User: How does a nanobody grip a helical surface where charged side chains sit among greasy ones? Burying the greasy parts is favorable, but any charge stripped of water needs a new partner.

Model: That is the problem at this site on a transcriptional regulator from Bacillales, where acidic and basic residues mingle with leucine, methionine and valine. The structures and binding effects discussed here are all predictions, and none is measured.

User: The target sequence is: MATTKITTPTTPHPHTREEDITKDELSLVRSYLLLTFIHKVFERDCRVIGKSGLFKTPQLYMELVSTATKKTSIMLQEVTRELASHNLKITTVRQDQQGVEAQYSCRGYQGESRILWPSFRREMMLRMRAYLGLATELSIVTREESLEQLALSI

The starting nanobody, our first lead, is: QVQLVESGGGLVQAGGSLRLSCAASGRTSLTETVGWFRQAPGKERESVAAIGIFDDSTHYADSVKGRFTISRDNSKNTVYLQMNSLKPEDTAVYYCAAGTLFISLRESRYKYWGQGTQVTVSS

The predicted pose of the binder on its target:
Amino acid sequence: MATTKITTPTTPHPHTREEDITKDELSLVRSYLLLTFIHKVFERDCRVIGKSGLFKTPQLYMELVSTATKKTSIMLQEVTRELASHNLKITTVRQDQQGVEAQYSCRGYQGESRILWPSFRREMMLRMRAYLGLATELSIVTREESLEQLALSI
Amino acid sequence: QVQLVESGGGLVQAGGSLRLSCAASGRTSLTETVGWFRQAPGKERESVAAIGIFDDSTHYADSVKGRFTISRDNSKNTVYLQMNSLKPEDTAVYYCAAGTLFISLRESRYKYWGQGTQVTVSS
């Protein structure tokens, strides 16, 4: 979405200085990161289940994962639309040993939003469980090893 | 698809406390944010607080920071608003609302709304 220059009848104005990123917009960036990674994991796991030959009923599990993938896709489309409506563009997504980072451009301002792996993995698992229709609270069954494996497969 | 029911409103003296509850039912698995809004007689509805369902992040309007606390019960689909040090200007109908995207104090981000509960703070 292009910045609109408003021509007034009296004096040309320079670009009006726009507000830096808001808390709401940072939440949008966070949602984009989470949904993007969750979508990748669900897509990959659906393919692996279908191709591995290790499951007795692979189509059953693929149906479950595909349903969650569709929910994730719909939400990601909505978040992308909201990013555009705020003139907020995520220019780079990176990950390193500590976490995930989004670099963004917001109404002339540049910035970054960073989420550490423990927080990111935990929220991914909570969201993935909800999208699969499982309990959203992490239990003793959802071990730290499962959360760390998310980092290896992203 | 999501039904929200507020409770816990009532009459309280200035300086007192109330706790509002918002019980959610229906297809709550796609709800990402729950917010509290309020509308005083003759005024526009305004945001009070919001909580992210997955990360428990919170946002507060400046007028209630330090006095109000939004929280939720992990074992229930229930969000709470603890209101302390109440003032007569807090008198309003309080609404619970739910959104499907990111946490926000903007009313337009909320798709589902409860019917409201009256809070009256006497001086």

Numbering is sequential along each chain, with no antibody scheme, and mutations are always in the binder.

The first step is R to G at position 106, in CDR3, where arginine forms a salt bridge with target D24 and a hydrogen bond with H86. True or false: predicted binding changes very little.

Model: False; it deteriorates, and no reliable pose emerges. Glycine can make neither side-chain interaction, and its flexibility may also loosen the loop.

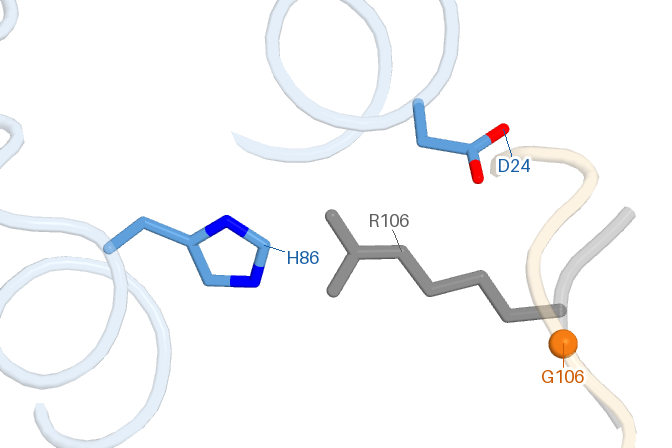
R to G at position 106 near target D24 and H86, laid onto the earlier pose, with the old side chain gray, the new residue orange and target residues blue. The close-ups each come from a single predicted structure, whose polar contacts are dashed; the discussion ignores those that don't recur across predictions.

User: Give a verdict on F to G at position 54, in CDR2: tighter, looser or the same? The ring lies against target E123, L126, R127 and A130.

Model: Much looser in the prediction, with no dependable pose. Leucine, alanine and the carbon stems of the charged residues offer a nonpolar patch, which glycine presumably leaves uncovered.

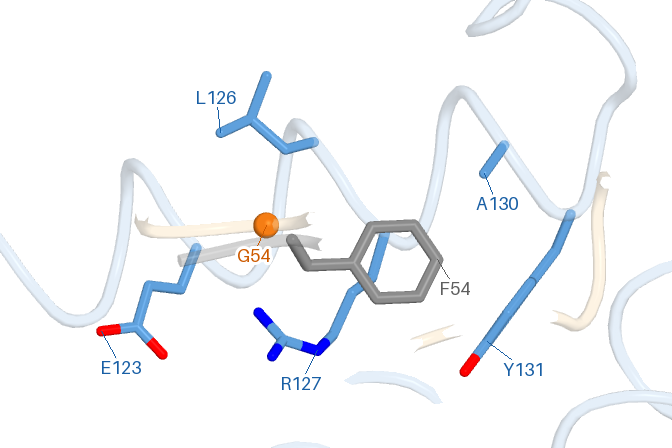
F to G at position 54, with target E123, L126, R127, A130 and Y131.

User: Binder L30 in CDR1 touches target K71, and binder S104 in CDR3 hydrogen-bonds to target D24. After L to V at position 30 and S to Y at position 104, how well should it bind?

Model: Probably about as well as before, so neither mutation is kept. The pose shifts: valine meets target K71 and M75, while tyrosine only grazes D24 and S27. Binder E32 gains a hydrogen bond to target Y131, but binder D55 loses its salt bridge to target R30. Gains and losses may cancel.

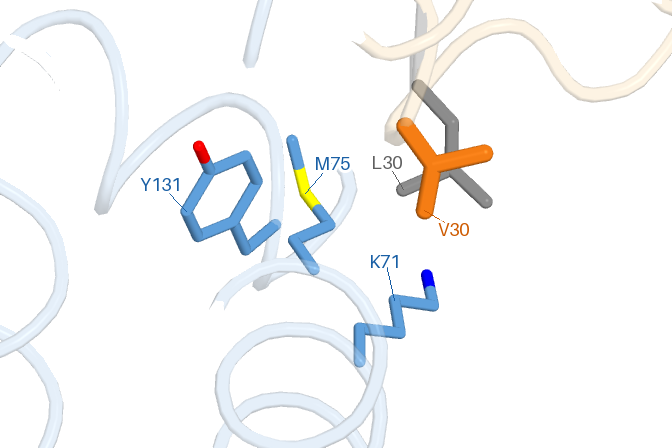
L to V at position 30, with target K71, M75 and Y131.

User: Take S to N at position 104, again replacing the hydroxyl bonded to target D24. True or false: modelled binding hardly changes.

Model: False; it weakens, and the pose is uncertain. Asparagine can donate hydrogen bonds too, but its longer reach may not suit the spacing to the aspartate.

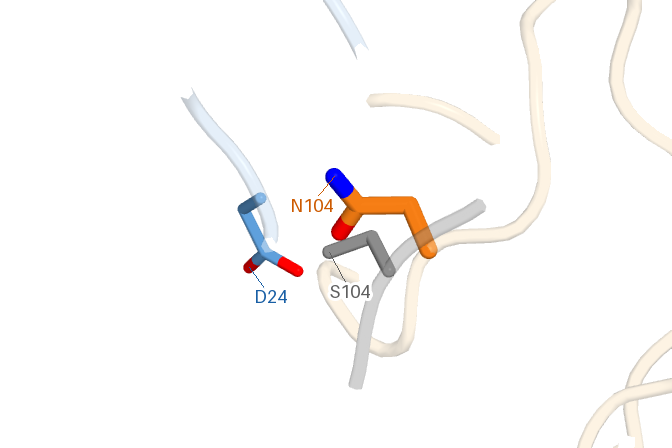
S to N at position 104, with target D24.

User: What is the verdict on L to K at position 105? This CDR3 leucine hydrogen-bonds to target D24 through its backbone.

Model: Looser, as computed, with no trustworthy pose. Lysine retains the backbone group, so the contacts don't explain it. Perhaps leucine helps the loop hold its shape.

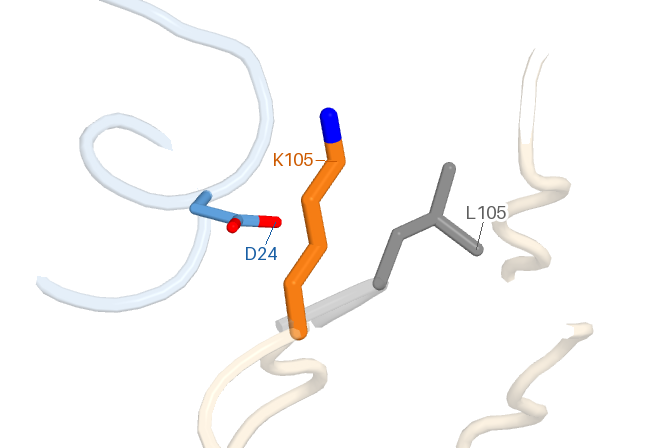
L to K at position 105, with target D24.

User: Binder F102 in CDR3 nestles among target D24, S27, L28 and E82. How does the design fare after F to Y at position 102?

Model: It is predicted to bind better and becomes the current lead. The ring stays against target S27, L28 and E82 and adds a hydrogen bond to E82. Binder T58 and L101 also gain backbone hydrogen bonds to target K23 and S31, respectively. Tyrosine likely suits this spot because it covers nonpolar surface while giving a carboxylate a partner.

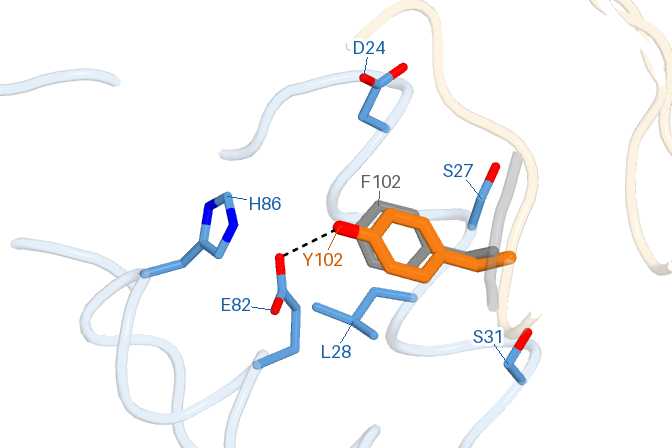
F to Y at position 102, with target D24, S27, L28, S31, E82 and H86.

User: Now combine L to P at position 30 with F to I at position 54. The leucine now only brushes target K71, while the ring covers E123, L126, R127 and A130. True or false: predicted binding stays close to the current lead's.

Model: False; it falls sharply, and no convincing pose appears. Isoleucine may fit the patch poorly, or proline may distort CDR1; this step cannot separate them.

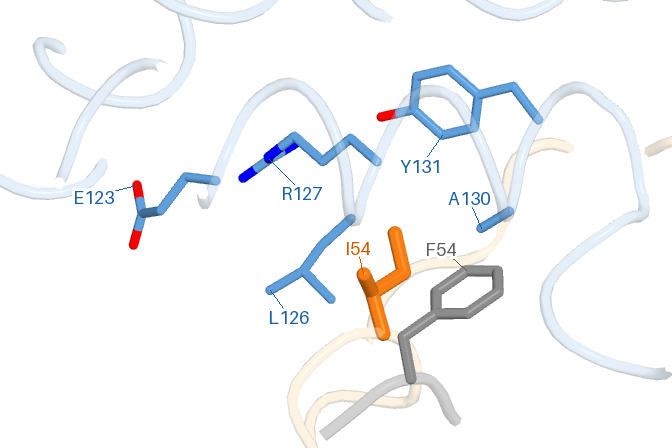
F to I at position 54, with target E123, L126, R127, A130 and Y131.

User: Binder T100 in CDR3 has no consistent contact with the target. Is T to R at position 100 tighter, looser or the same?

Model: About the same in the model, so the lead stands. Arginine forms a salt bridge with target E78, and binder L30 meets target M75. The new charge pair may only repay the cost of shedding water and immobilizing a long side chain.

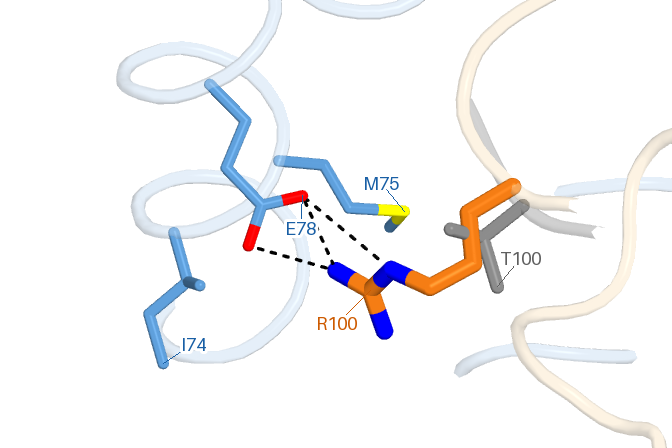
T to R at position 100, with target I74, M75 and E78.

User: How well should it bind after S to Y at position 104 alone? In the current lead, serine still hydrogen-bonds to target D24.

Model: Probably less well than before. Tyrosine leans on target S27 and bonds to D24 through its backbone. The pose shifts, and binder T58 and H59 lose their contacts with target K23. The ring seems to require a rearrangement, tolerated earlier alongside V30 and F102 but costly here.

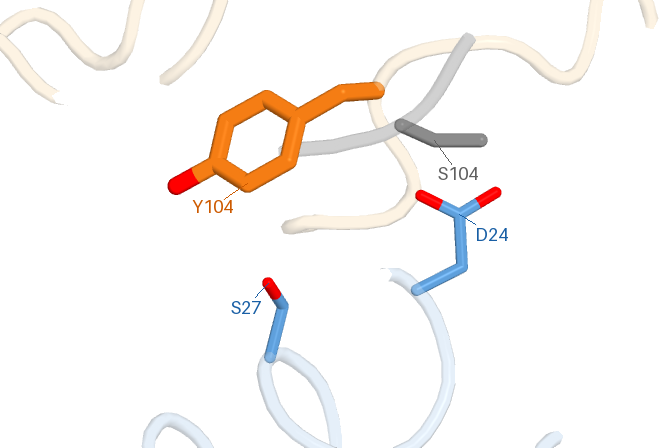
S to Y at position 104, with target D24 and S27.

User: Consider F to Y at position 54 with L to R at position 105. These replace the ring on target E123, L126, R127 and A130 and the leucine whose backbone bonds to D24. True or false: computed binding is little affected.

Model: False; it deteriorates greatly, leaving no credible pose. The added hydroxyl may lack room or a partner, but arginine could also be responsible, since lysine at 105 was already unfavorable.

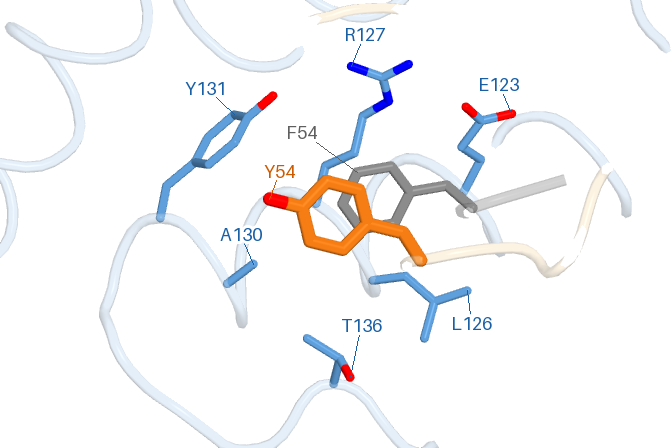
F to Y at position 54, with target E123, L126, R127, A130, Y131 and T136.

User: Give a verdict on L to G at position 30 with S to T at position 104. The leucine skims target K71, and the serine hydrogen-bonds to D24.

Model: Tighter in the prediction, and both mutations enter the current lead. Threonine keeps the hydrogen bond and fits more snugly against target D24, while glycine makes no lasting contact. Binder S29 gains a hydrogen bond to target K71, and the backbone of binder I103 gains one to target S27, though binder R109 loses its salt bridge to target E82. Threonine's methyl may improve the fit, or glycine may let CDR1 settle; neither can be credited alone.

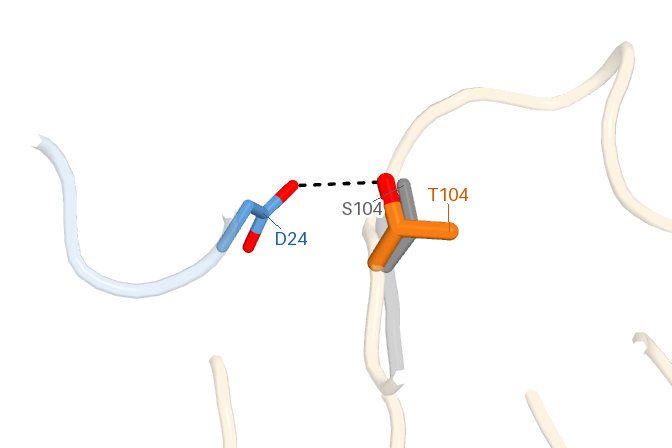
S to T at position 104, with target D24.

User: In CDR1, binder T28 touches target L138, and binder S29 hydrogen-bonds to target K71. After T to N at position 28 and S to R at position 29, how well should it bind?

Model: Probably about as well as before, so the lead is unchanged. Asparagine touches target A130 and hydrogen-bonds to the backbones of A135 and E137, while arginine's backbone also bonds to E137. These contacts replace the old ones, apparently an even trade.

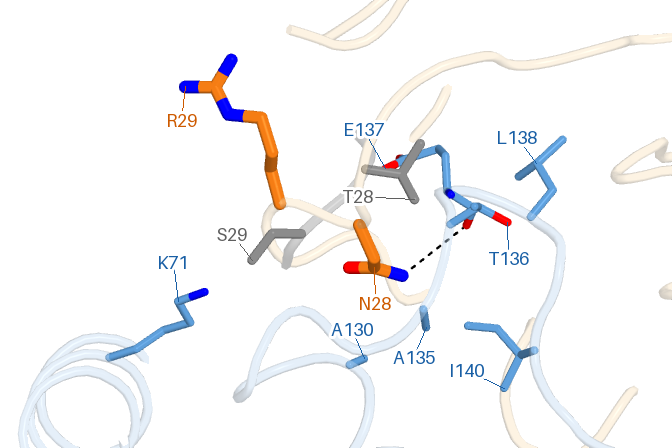
T to N at position 28 and S to R at position 29, with target K71, A130, A135, E137 and L138.

User: Binder R109 in CDR3 now makes only glancing contact with target E78 and E82. True or false: R to P at position 109 changes predicted binding very little.

Model: False; it weakens. Proline grazes target E82, and the pose shifts. Binder K111 gains a salt bridge to target E78, but binder L105 and R106 lose their hydrogen bonds to target D24 and H86, respectively. Proline may reshape the loop, and it removes a positive charge near the glutamates.

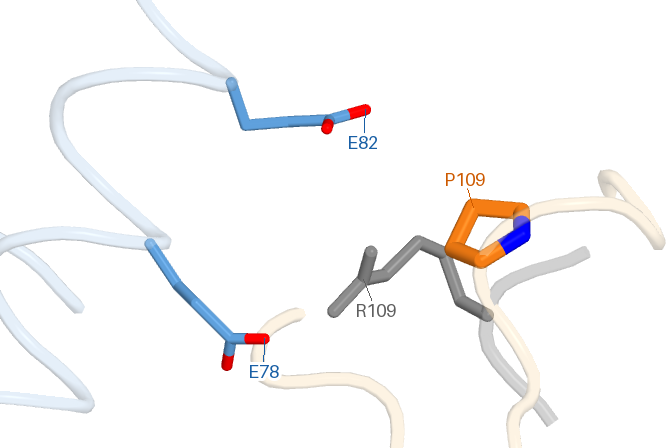
R to P at position 109, with target E78 and E82.

User: What is the verdict on F to I at position 54 with L to R at position 105? The ring still covers target E123, L126, R127 and A130, and the leucine's backbone still bonds to D24.

Model: Far looser, as modelled, without a reliable pose. Both mutations have appeared in other unfavorable pairs, but never alone. Losing the flat ring and adding charge at 105 could each contribute.

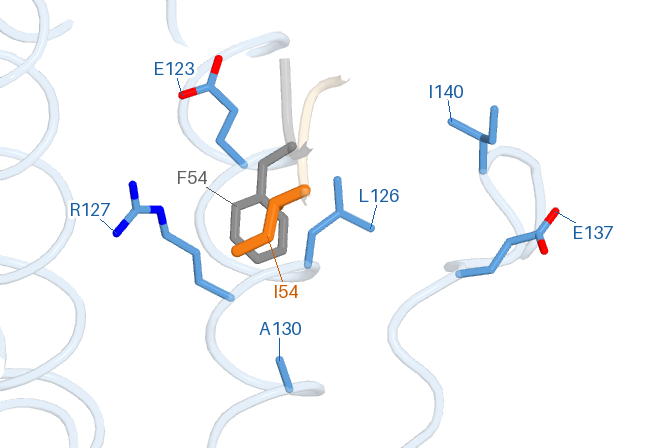
F to I at position 54, with target E123, L126, R127 and A130.

User: Binder L101 in CDR3 rests against target M75, E78 and V79, with a backbone hydrogen bond to S31. How well should it bind after L to V at position 101?

Model: Probably about as well as before, and leucine stays. Valine preserves those contacts in a shifted pose, and binder R109 regains its salt bridge to target E82. A smaller hydrophobic side chain seems sufficient here.

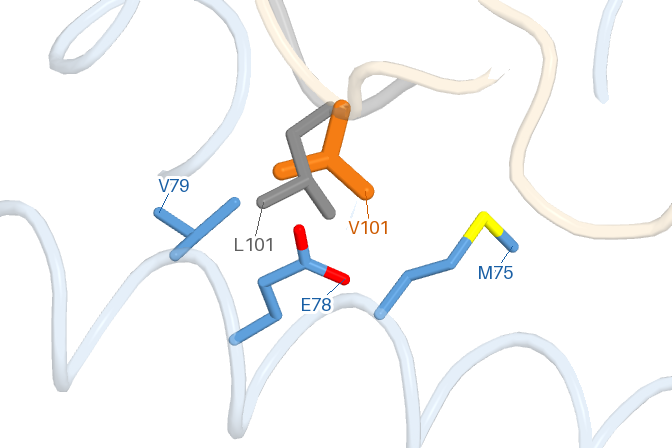
L to V at position 101, with target M75, E78 and V79.

User: Try R to K at position 27 with H to L at position 59. The CDR1 arginine brushes target G133; the CDR2 histidine touches target K23 and D24 and hydrogen-bonds to D24. True or false: computed binding changes very little.

Model: True, and the lead stands. Lysine makes no persistent contact, while leucine still touches target K23 and D24. The hydrogen bonds from binder positions 59 and 105 to D24 disappear, suggesting that neither is essential in this combination.

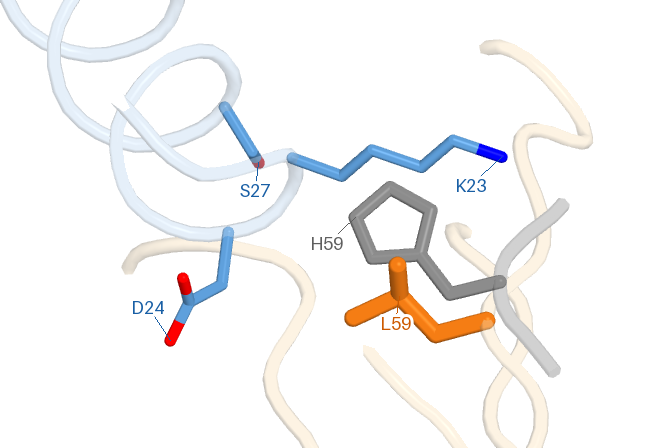
H to L at position 59, with target K23, D24 and S27.

User: Is R to Y at position 109 tighter, looser or the same? Again, the arginine only skims target E78 and E82.

Model: Much looser in the prediction. Tyrosine presses against target E82 and hydrogen-bonds to it, but the pose shifts and binder L101 loses contact with target M75. The contacts hardly explain so large a drop. As with proline, lost charge or an altered loop may matter.

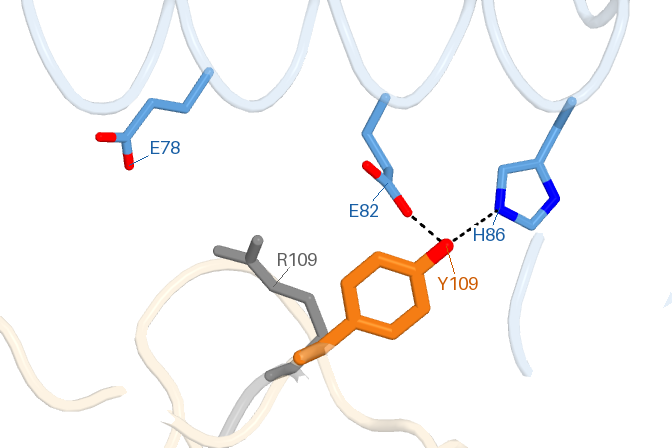
R to Y at position 109, with target E78, E82 and H86.

User: Binder F54 covers target E123, L126, R127 and A130, and the backbone of binder I103 bonds to target S27. After F to L at position 54 and I to V at position 103, how well should it bind?

Model: Probably less well than before, so neither is kept. Leucine reaches only target L126 and R127, and valine loses the hydrogen bond, just grazing D24 and S27. Reduced coverage fits the other results at 54, though valine may share responsibility.

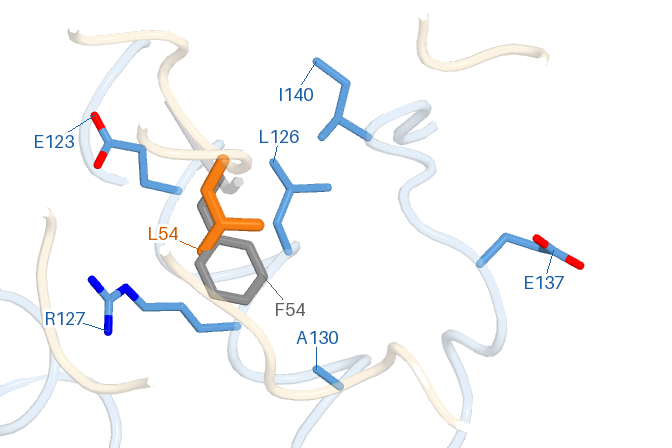
F to L at position 54, with target E123, L126, R127 and A130.

User: Which design comes out best overall?

Model: The one carrying L to G at position 30, F to Y at position 102 and S to T at position 104. It is predicted to bind far better than the start, with a confidently modelled interface.

Its sequence is: QVQLVESGGGLVQAGGSLRLSCAASGRTSGTETVGWFRQAPGKERESVAAIGIFDDSTHYADSVKGRFTISRDNSKNTVYLQMNSLKPEDTAVYYCAAGTLYITLRESRYKYWGQGTQVTVSS

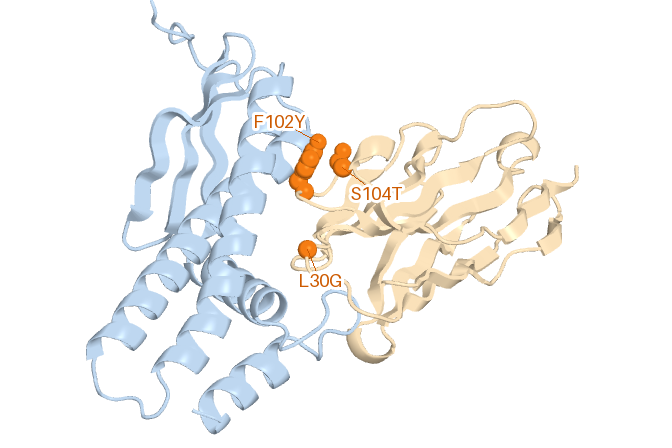
The final complex, with the target pale blue, the binder pale orange and the side chains that differ from the start as orange spheres.

User: What does this target want from a binder?

Model: The predictions favor phenylalanine at binder position 54, covering target E123, L126, R127 and A130, and a CDR3 that combines packing with hydrogen bonds. That means leucine or valine at 101 against target M75 and V79, tyrosine at 102 against target L28 and E82, and a small hydroxyl side chain at 104 for target D24. Threonine there fares best, paired with glycine at 30.

They also favor leucine at 105 and arginine at both 106 and 109. In the final model, binder R106 pairs with target E82 and hydrogen-bonds to H86, while binder R109 seems to matter despite little direct contact.

The predictions disfavor replacing the ring at 54, although only glycine is tried alone. They also argue against asparagine or tyrosine at 104, positive charge at 105, glycine at 106, and proline or tyrosine at 109. Extra contacts from positions 28, 29 and 100 bring no clear predicted gain, so a new bond is best judged by how the whole interface responds.